Student: A methionine lies on a strand in the middle of our binding site, flanked by other hydrophobic side chains. It belongs to an intercellular adhesion molecule N-terminal domain-containing protein from Chiloscyllium punctatum, and the binder is a nanobody.

The target sequence is: MDSRLTSLAECIWLFKLLFIVTATVTGLEVSIDVNPTAVEFGGSIEMNCSTTCPKPTINMEHKAGVNFIRTKGSTWYKDYFPSVQQWDLTPACSVMCISELKEKTANVTVYSK

The starting nanobody is: QVQLQESGGGLVQAGGSLRLSCAASGNTSRPKLWGWYRQAPGKEREFVASIFRETFTDYADSVKGRFTISRDNAKNTVYLQMNSLKPEDTAVYYCAVDTRRGDGNLEKYGYWGQGTQVTVSS

Modelled complex:
């Protein structure tokens, strides 16, 4: 037996704390990841928006005329930019989960040699 | 203060169509998160559709493919196009807006209209 578990009350309290932590993380979550976070003008970048909503409506909006290739899963959108042609690239992802809306943004640095 | 005016309800035969409108006025000029809800007698109010900005929409499974939410920013108005109506769509339909910036929640923070009756006869 692990000597760190000295009583039933301590085990029960630790299990309750674990359940409380997991319950508090069950709200709507939205994550946007960019790779790389700094890209040369004309270089390529990938943006991934994902969510904990089981049946989400996801959107990532980009400026008009921007070329990208979108692929989709049930809880994520992925946009690939083969050649970045703008200096102000600030991706935002919005997720609608029934009556709840959450939006996340990411910072991307576009640079020149 | 936001005031919402719904219109377009009425009596329609099963299989028919209706278009609901909801115009917003008051202390906000351009609500960003809109929704439609409905409540049948003896039932809890349920979500129907929502729209954020111009193109970001969500629908209840029971209406997906039959109902379309849209908006006209110049008129500060949201619409619900209801096609292929069924008797089970009979309800009072409510418009809701959340005027807060950033994240939104229509049920917790929405302003609500007074509703418009939709009755679908079999």
């Amino acid at each position: 037996m692990d000597s760190r578990l000295t009583s039933l009350a301590e085990c029960i309290w630790l299990f309750k704390l674990l359940f409380i932590v997991t319950a508090t993380v069950t709200g709507l979550e939205v994550s946007i990841d960019v790779n790389p976070t700094a890209v040369e003008f004309g270089g390529s970048i990938e943006m991934n928006c994902s969510t904990t909503c089981p049946k989400p409506t996801i959107n990532m909006e980009h400026k008009a005329g921007v070329n990208f290739i979108r692929t989709k899963g049930s809880t994520w959108y992925k946009d690939y930019f083969p050649s970045v042609q703008q200096w102000d690239l600030t991706p935002a992802c919005s997720v609608m989960c029934i009556s709840e809306l959450k939006e996340k943004t990411a910072n991307v640095t576009v640079y020149s040699k | 203060q936001v005031q919402l005016q719904e219109s377009g309800g009425g009596l329609v035969q099963a299989g028919g169509s209706l278009r609901l409108s909801c115009a917003a006025s008051g202390n906000t000029s351009r609500p960003k998160l809109w929704g439609w809800y409905r409540q049948a007698p003896g039932k809890e109010r349920e979500f129907v559709a929502s729209i954020f900005r111009e193109t970001f929409t969500d629908y209840a499974d029971s209406v997906k493919g039959r109902f379309t939410i849209s908006r006209d920013n110049a008129k500060n108005t949201v619409y619900l196009q209801m096609n292929s109506l069924k008797p089970e769509d009979t309800a009072v339909y409510y418009c809701a807006v959340d005027t807060r910036r950033g994240d939104g929640n229509l049920e917790k923070y929405g302003y609500w209209g007074q509703g418009t009756q939709v009755t679908v006869s079999s």

Tutor: That is target M96, with I98 and L101 nearby. We number each chain sequentially, without an antibody numbering scheme. All structures and binding effects here are computed, and none comes from an experiment. Each variant is compared with the parent, meaning the best design so far.

Student: What happens with G to S at position 104 of the nanobody?

Tutor: It is predicted to bind more weakly. In the parent, this CDR3 glycine makes a backbone hydrogen bond with target L101. The variant has no reliable pose, so I can only infer that the spot favors glycine's small size or backbone freedom.

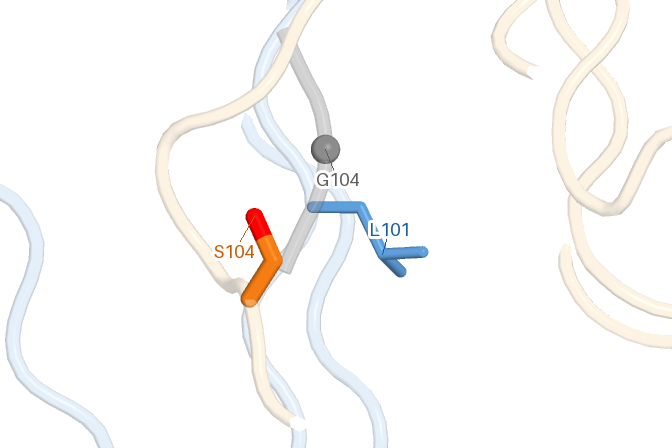
G to S at position 104 is overlaid on the parent's pose near target L101, with the old side chain gray, the new one orange and target residues blue. The close-ups each come from a single predicted structure, whose polar contacts are dashed; the text follows the consensus of the predictions, so the two can differ.

Student: How about F to L at position 52 with R to S at position 53?

Tutor: Predicted affinity is lower. In the parent's CDR2, F52 rests against target S94 and L101, while R53 forms a salt bridge with target E103. The pair removes an aromatic ring and a charge, and either could matter. The new pose is too uncertain to interpret.

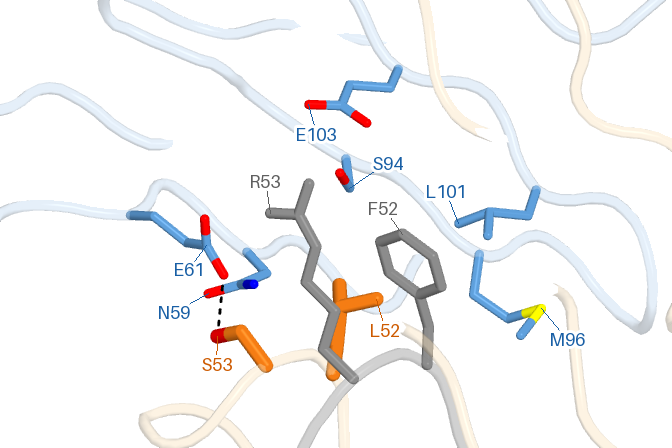
F to L at position 52 and R to S at position 53 appear with target N59, E61, S94, M96, L101 and E103.

Student: And N to S at position 105?

Tutor: The modelled interaction gets weaker. This CDR3 asparagine only grazes target S99 and E100, and the variant cannot be placed with confidence. The contacts do not explain the loss.

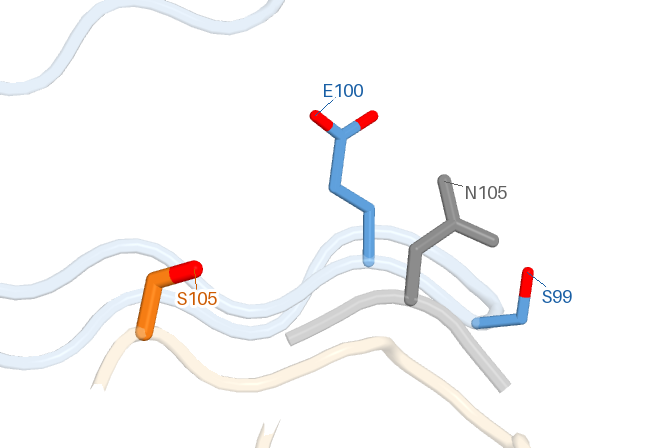
N to S at position 105 is overlaid on the parent's pose beside target S99 and E100.

Student: What does R to G at position 53 do?

Tutor: That variant is predicted to bind more weakly. Glycine cannot make the arginine's salt bridge to target E103, and it may also loosen CDR2. No dependable pose emerges, but this single mutation suggests that the arginine is useful.

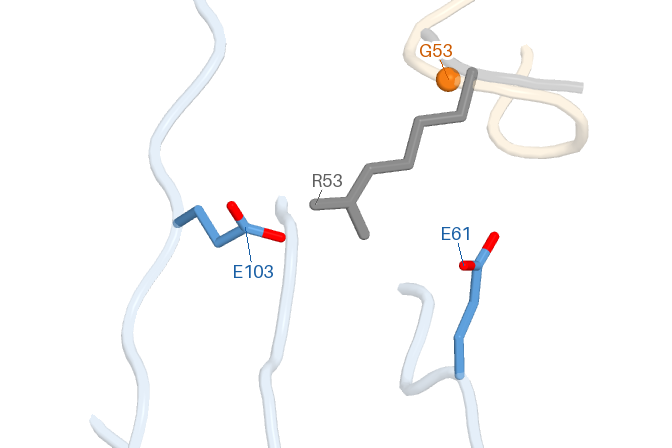
R to G at position 53 is laid onto the parent's pose, with target E61 and E103.

Student: Suppose we combine L to F at position 33 with S to N at position 50.

Tutor: Predicted affinity drops. The parent's L33, in CDR1, contacts target M96 and L101, and its S50, in CDR2, lies at the fringe of target M96 and I98. Both replacements are bigger, so crowding is plausible, though without a trustworthy pose I cannot pin it on either.

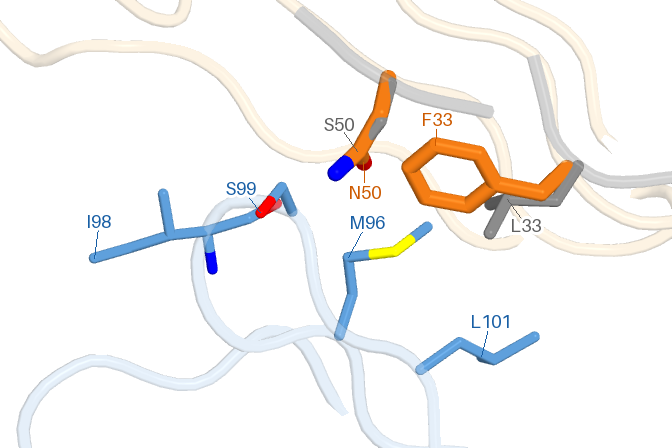
L to F at position 33 and S to N at position 50 are overlaid on the parent's pose near target M96, I98, S99 and L101.

Student: What about F to D at position 52 with F to L at position 56?

Tutor: The modelled interaction is weaker, so the starting design remains the parent. Its F56, in CDR2, spreads across target T57, N59, S94, V95, M96 and L101. The variant shrinks that side chain and puts a charge where F52 meets target L101. Either could be costly, and the pose is unresolved.

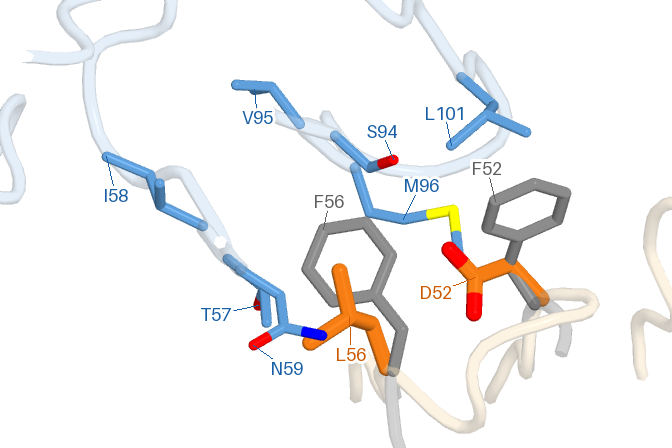
F to D at position 52 and F to L at position 56 are laid onto the parent's pose, with target T57 to N59, S94 to M96 and L101.

Student: And F to M at position 56?

Tutor: It is predicted to bind far more tightly, and it becomes the parent. Methionine gives up the ring's contact with target L101, keeps the others and adds target I58. A flexible, unbranched chain probably fits along these strands better than a rigid ring. Elsewhere, binder F47 gains contact with target S99, and binder D58 with target I98.

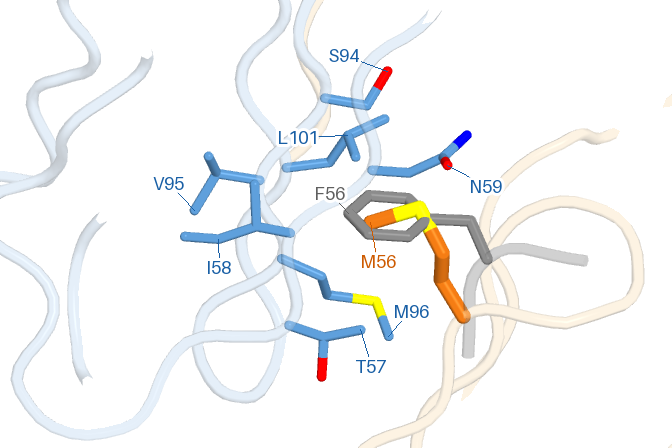
F to M at position 56 is shown against target T57 to N59, S94 to M96 and L101.

Student: What comes of D to V at position 58?

Tutor: Predicted affinity is higher, so the valine is carried forward. The CDR2 aspartate touches target I98 and hydrogen bonds to its backbone. Valine gives up that bond but nestles against both M96 and I98, hydrophobic neighbors that likely prefer it to a charge. Binder D61, in the framework, also gains a salt bridge with target K55, while binder M56 loses touch with target V95.

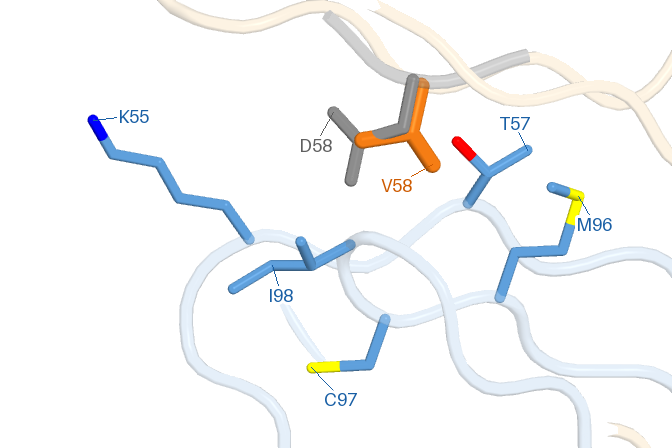
D to V at position 58 appears with target K55, T57, M96, C97 and I98.

Student: How does F to Y at position 52 fare?

Tutor: Predicted affinity is about the same, and the parent stays. By now F52 lies against target M96, L101 and E103. Tyrosine keeps those contacts, reaches target S94 and hydrogen bonds to E103. The new bond may only repay the cost of taking those polar groups out of water.

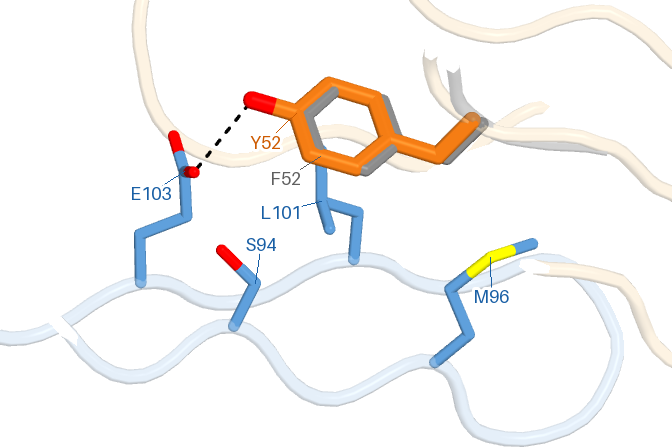
F to Y at position 52 is shown among target S94, M96, L101 and E103.

Student: What about M to L at position 56?

Tutor: This variant is predicted to bind more weakly. Leucine holds on to target T57, S94 and M96 but loses I58 and N59. Binder L33 gains contact with target M96, and binder N105 with target E100, without making up the difference. Both side chains are hydrophobic, so methionine's reach and shape seem to be what counts.

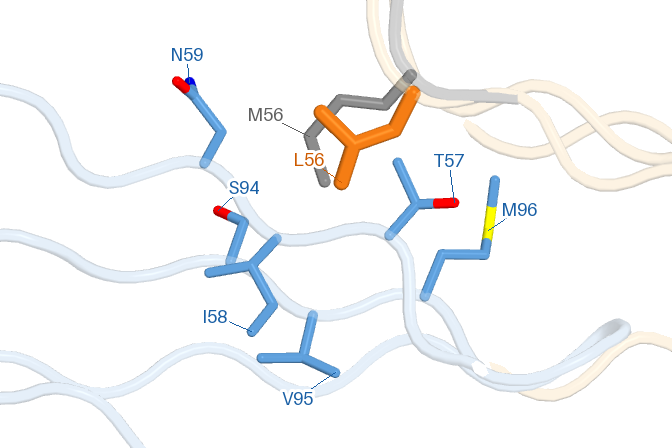
M to L at position 56 is shown against target T57 to N59 and S94 to M96.

Student: Take L to V at position 33 together with F to Y at position 52.

Tutor: The modelled interaction gets stronger, and both mutations enter the parent. Binder L33 only skims target M96, S99 and L101, whereas the smaller valine settles against M96 and L101. Y52 keeps the ring's contacts and adds its hydrogen bond to target E103. Binder K32 now meets target L101, and binder M56 regains target V95. Since tyrosine alone makes no clear difference, the valine probably matters, by itself or in partnership with it.

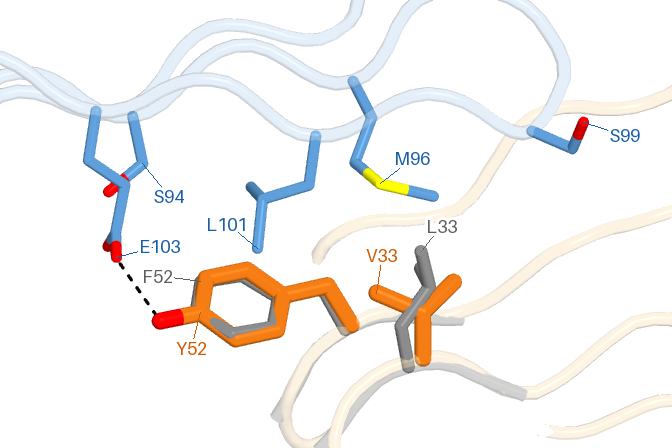
L to V at position 33 and F to Y at position 52 appear with target S94, M96, S99, L101 and E103.

Student: And Y to F at position 52 with G to V at position 104?

Tutor: Predicted affinity is lower. F52 keeps the ring's packing but cannot hydrogen bond to target E103. V104 retains the backbone bond with target L101 and adds packing there, yet neighboring binder D103 loses its bond to the backbone of target E103. Valine may distort CDR3, which would fit the serine result, but the two mutations cannot be separated here.

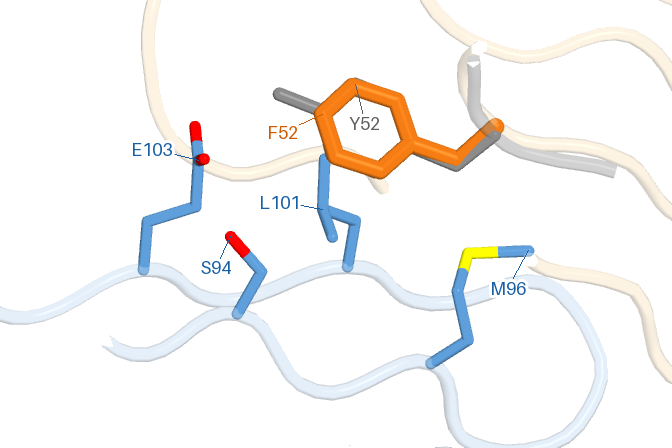
Y to F at position 52 is shown with target S94, M96, L101 and E103.

Student: What happens with S to N at position 50 and V to S at position 58?

Tutor: The pair is predicted to bind much more weakly. The parent's S50 now hydrogen bonds to the backbone of target I98, and asparagine keeps that bond while touching target M96. S58 trades valine's packing on M96 and I98 for a hydrogen bond to target T57. Binder Y37 and F47 both lose target S99, although binder E107 picks it up. Lost hydrophobic cover is a plausible cause, as is extra bulk at position 50.

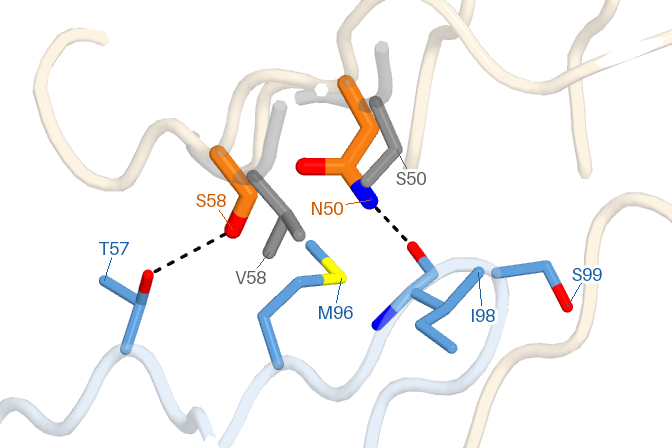
S to N at position 50 and V to S at position 58 appear with target T57, M96, I98 and S99.

Student: How about S to Y at position 50 with R to Q at position 53?

Tutor: The modelled interaction gets far weaker. Tyrosine may not fit where serine bonds to the backbone of target I98. Glutamine lacks the charge for R53's salt bridge, which in this parent goes to target E61. There is no credible pose to show which matters more.

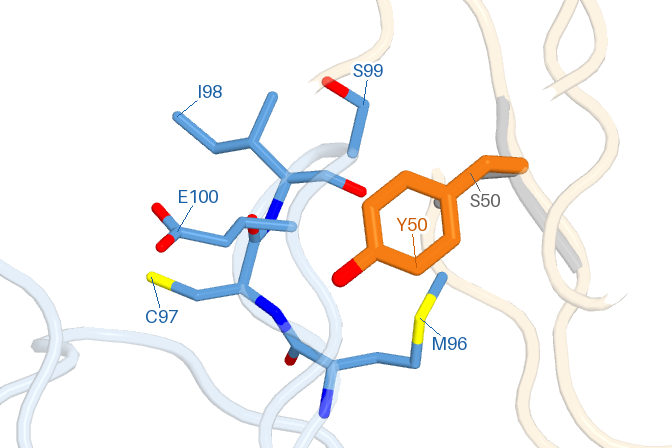
S to Y at position 50 is overlaid on the parent's pose beside target M96 through E100.

Student: What does Y to D at position 52 do?

Tutor: Predicted affinity falls sharply. Tyrosine covers target M96 and L101 and bonds to E103, while aspartate makes no lasting contact. Binder V33 also loses target M96, R53 its salt bridge to target E61, and M56 its contact with target V95. A short acid is probably ill suited to a hydrophobic patch beside a glutamate.

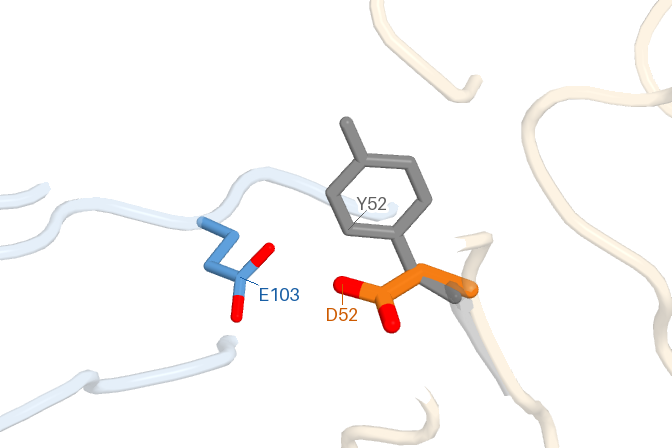
Y to D at position 52 is shown near target E103, with the parent laid onto the variant's pose.

Student: And Y to V at position 52?

Tutor: It is predicted to bind far more weakly. Valine still touches target M96 and L101 but no longer reaches E103. Binder V33 again loses target M96, R53 loses target E61, and M56 slips off target I58. Being hydrophobic is apparently not enough, and the ring may help hold its neighbors in place.

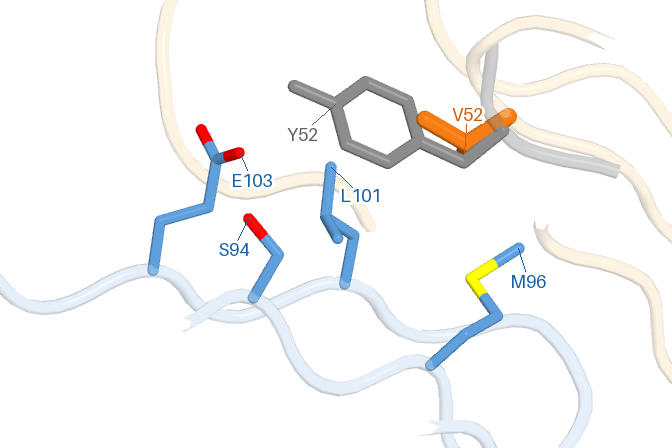
Y to V at position 52 is shown among target S94, M96, L101 and E103.

Student: Which design comes out best overall?

Tutor: The one with L to V at position 33, F to Y at position 52, F to M at position 56 and D to V at position 58. It is predicted to bind far more tightly than the start, and its modelled interface is confident.

Its sequence is: QVQLQESGGGLVQAGGSLRLSCAASGNTSRPKVWGWYRQAPGKEREFVASIYRETMTVYADSVKGRFTISRDNAKNTVYLQMNSLKPEDTAVYYCAVDTRRGDGNLEKYGYWGQGTQVTVSS

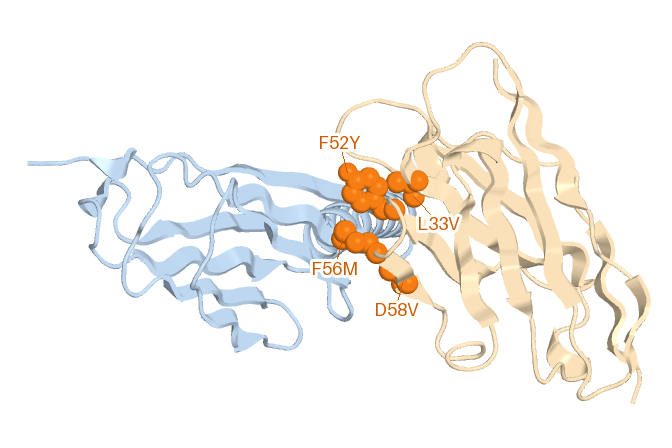
The final complex has the target in pale blue, the binder in pale orange and the side chains that differ from the start as orange spheres.

Student: So what does this target want from a binder?

Tutor: The predictions favor well-fitted hydrophobic cover over target M96, I98 and L101. On the binder, that means flexible methionine at position 56, valine at 58, and an aromatic ring at 52, with valine at 33 alongside the tyrosine form. Around this core, they favor arginine at 53 near the target's glutamates, and keeping G104 and N105 in CDR3, whose backbone bonds to target S99 and L101.

They argue against aspartate or valine at 52, and against leucine or phenylalanine at 56. Larger residues at 50 and serine at 58 also look unfavorable, though those appear only in paired mutations. An extra hydrogen bond does not by itself promise higher predicted affinity.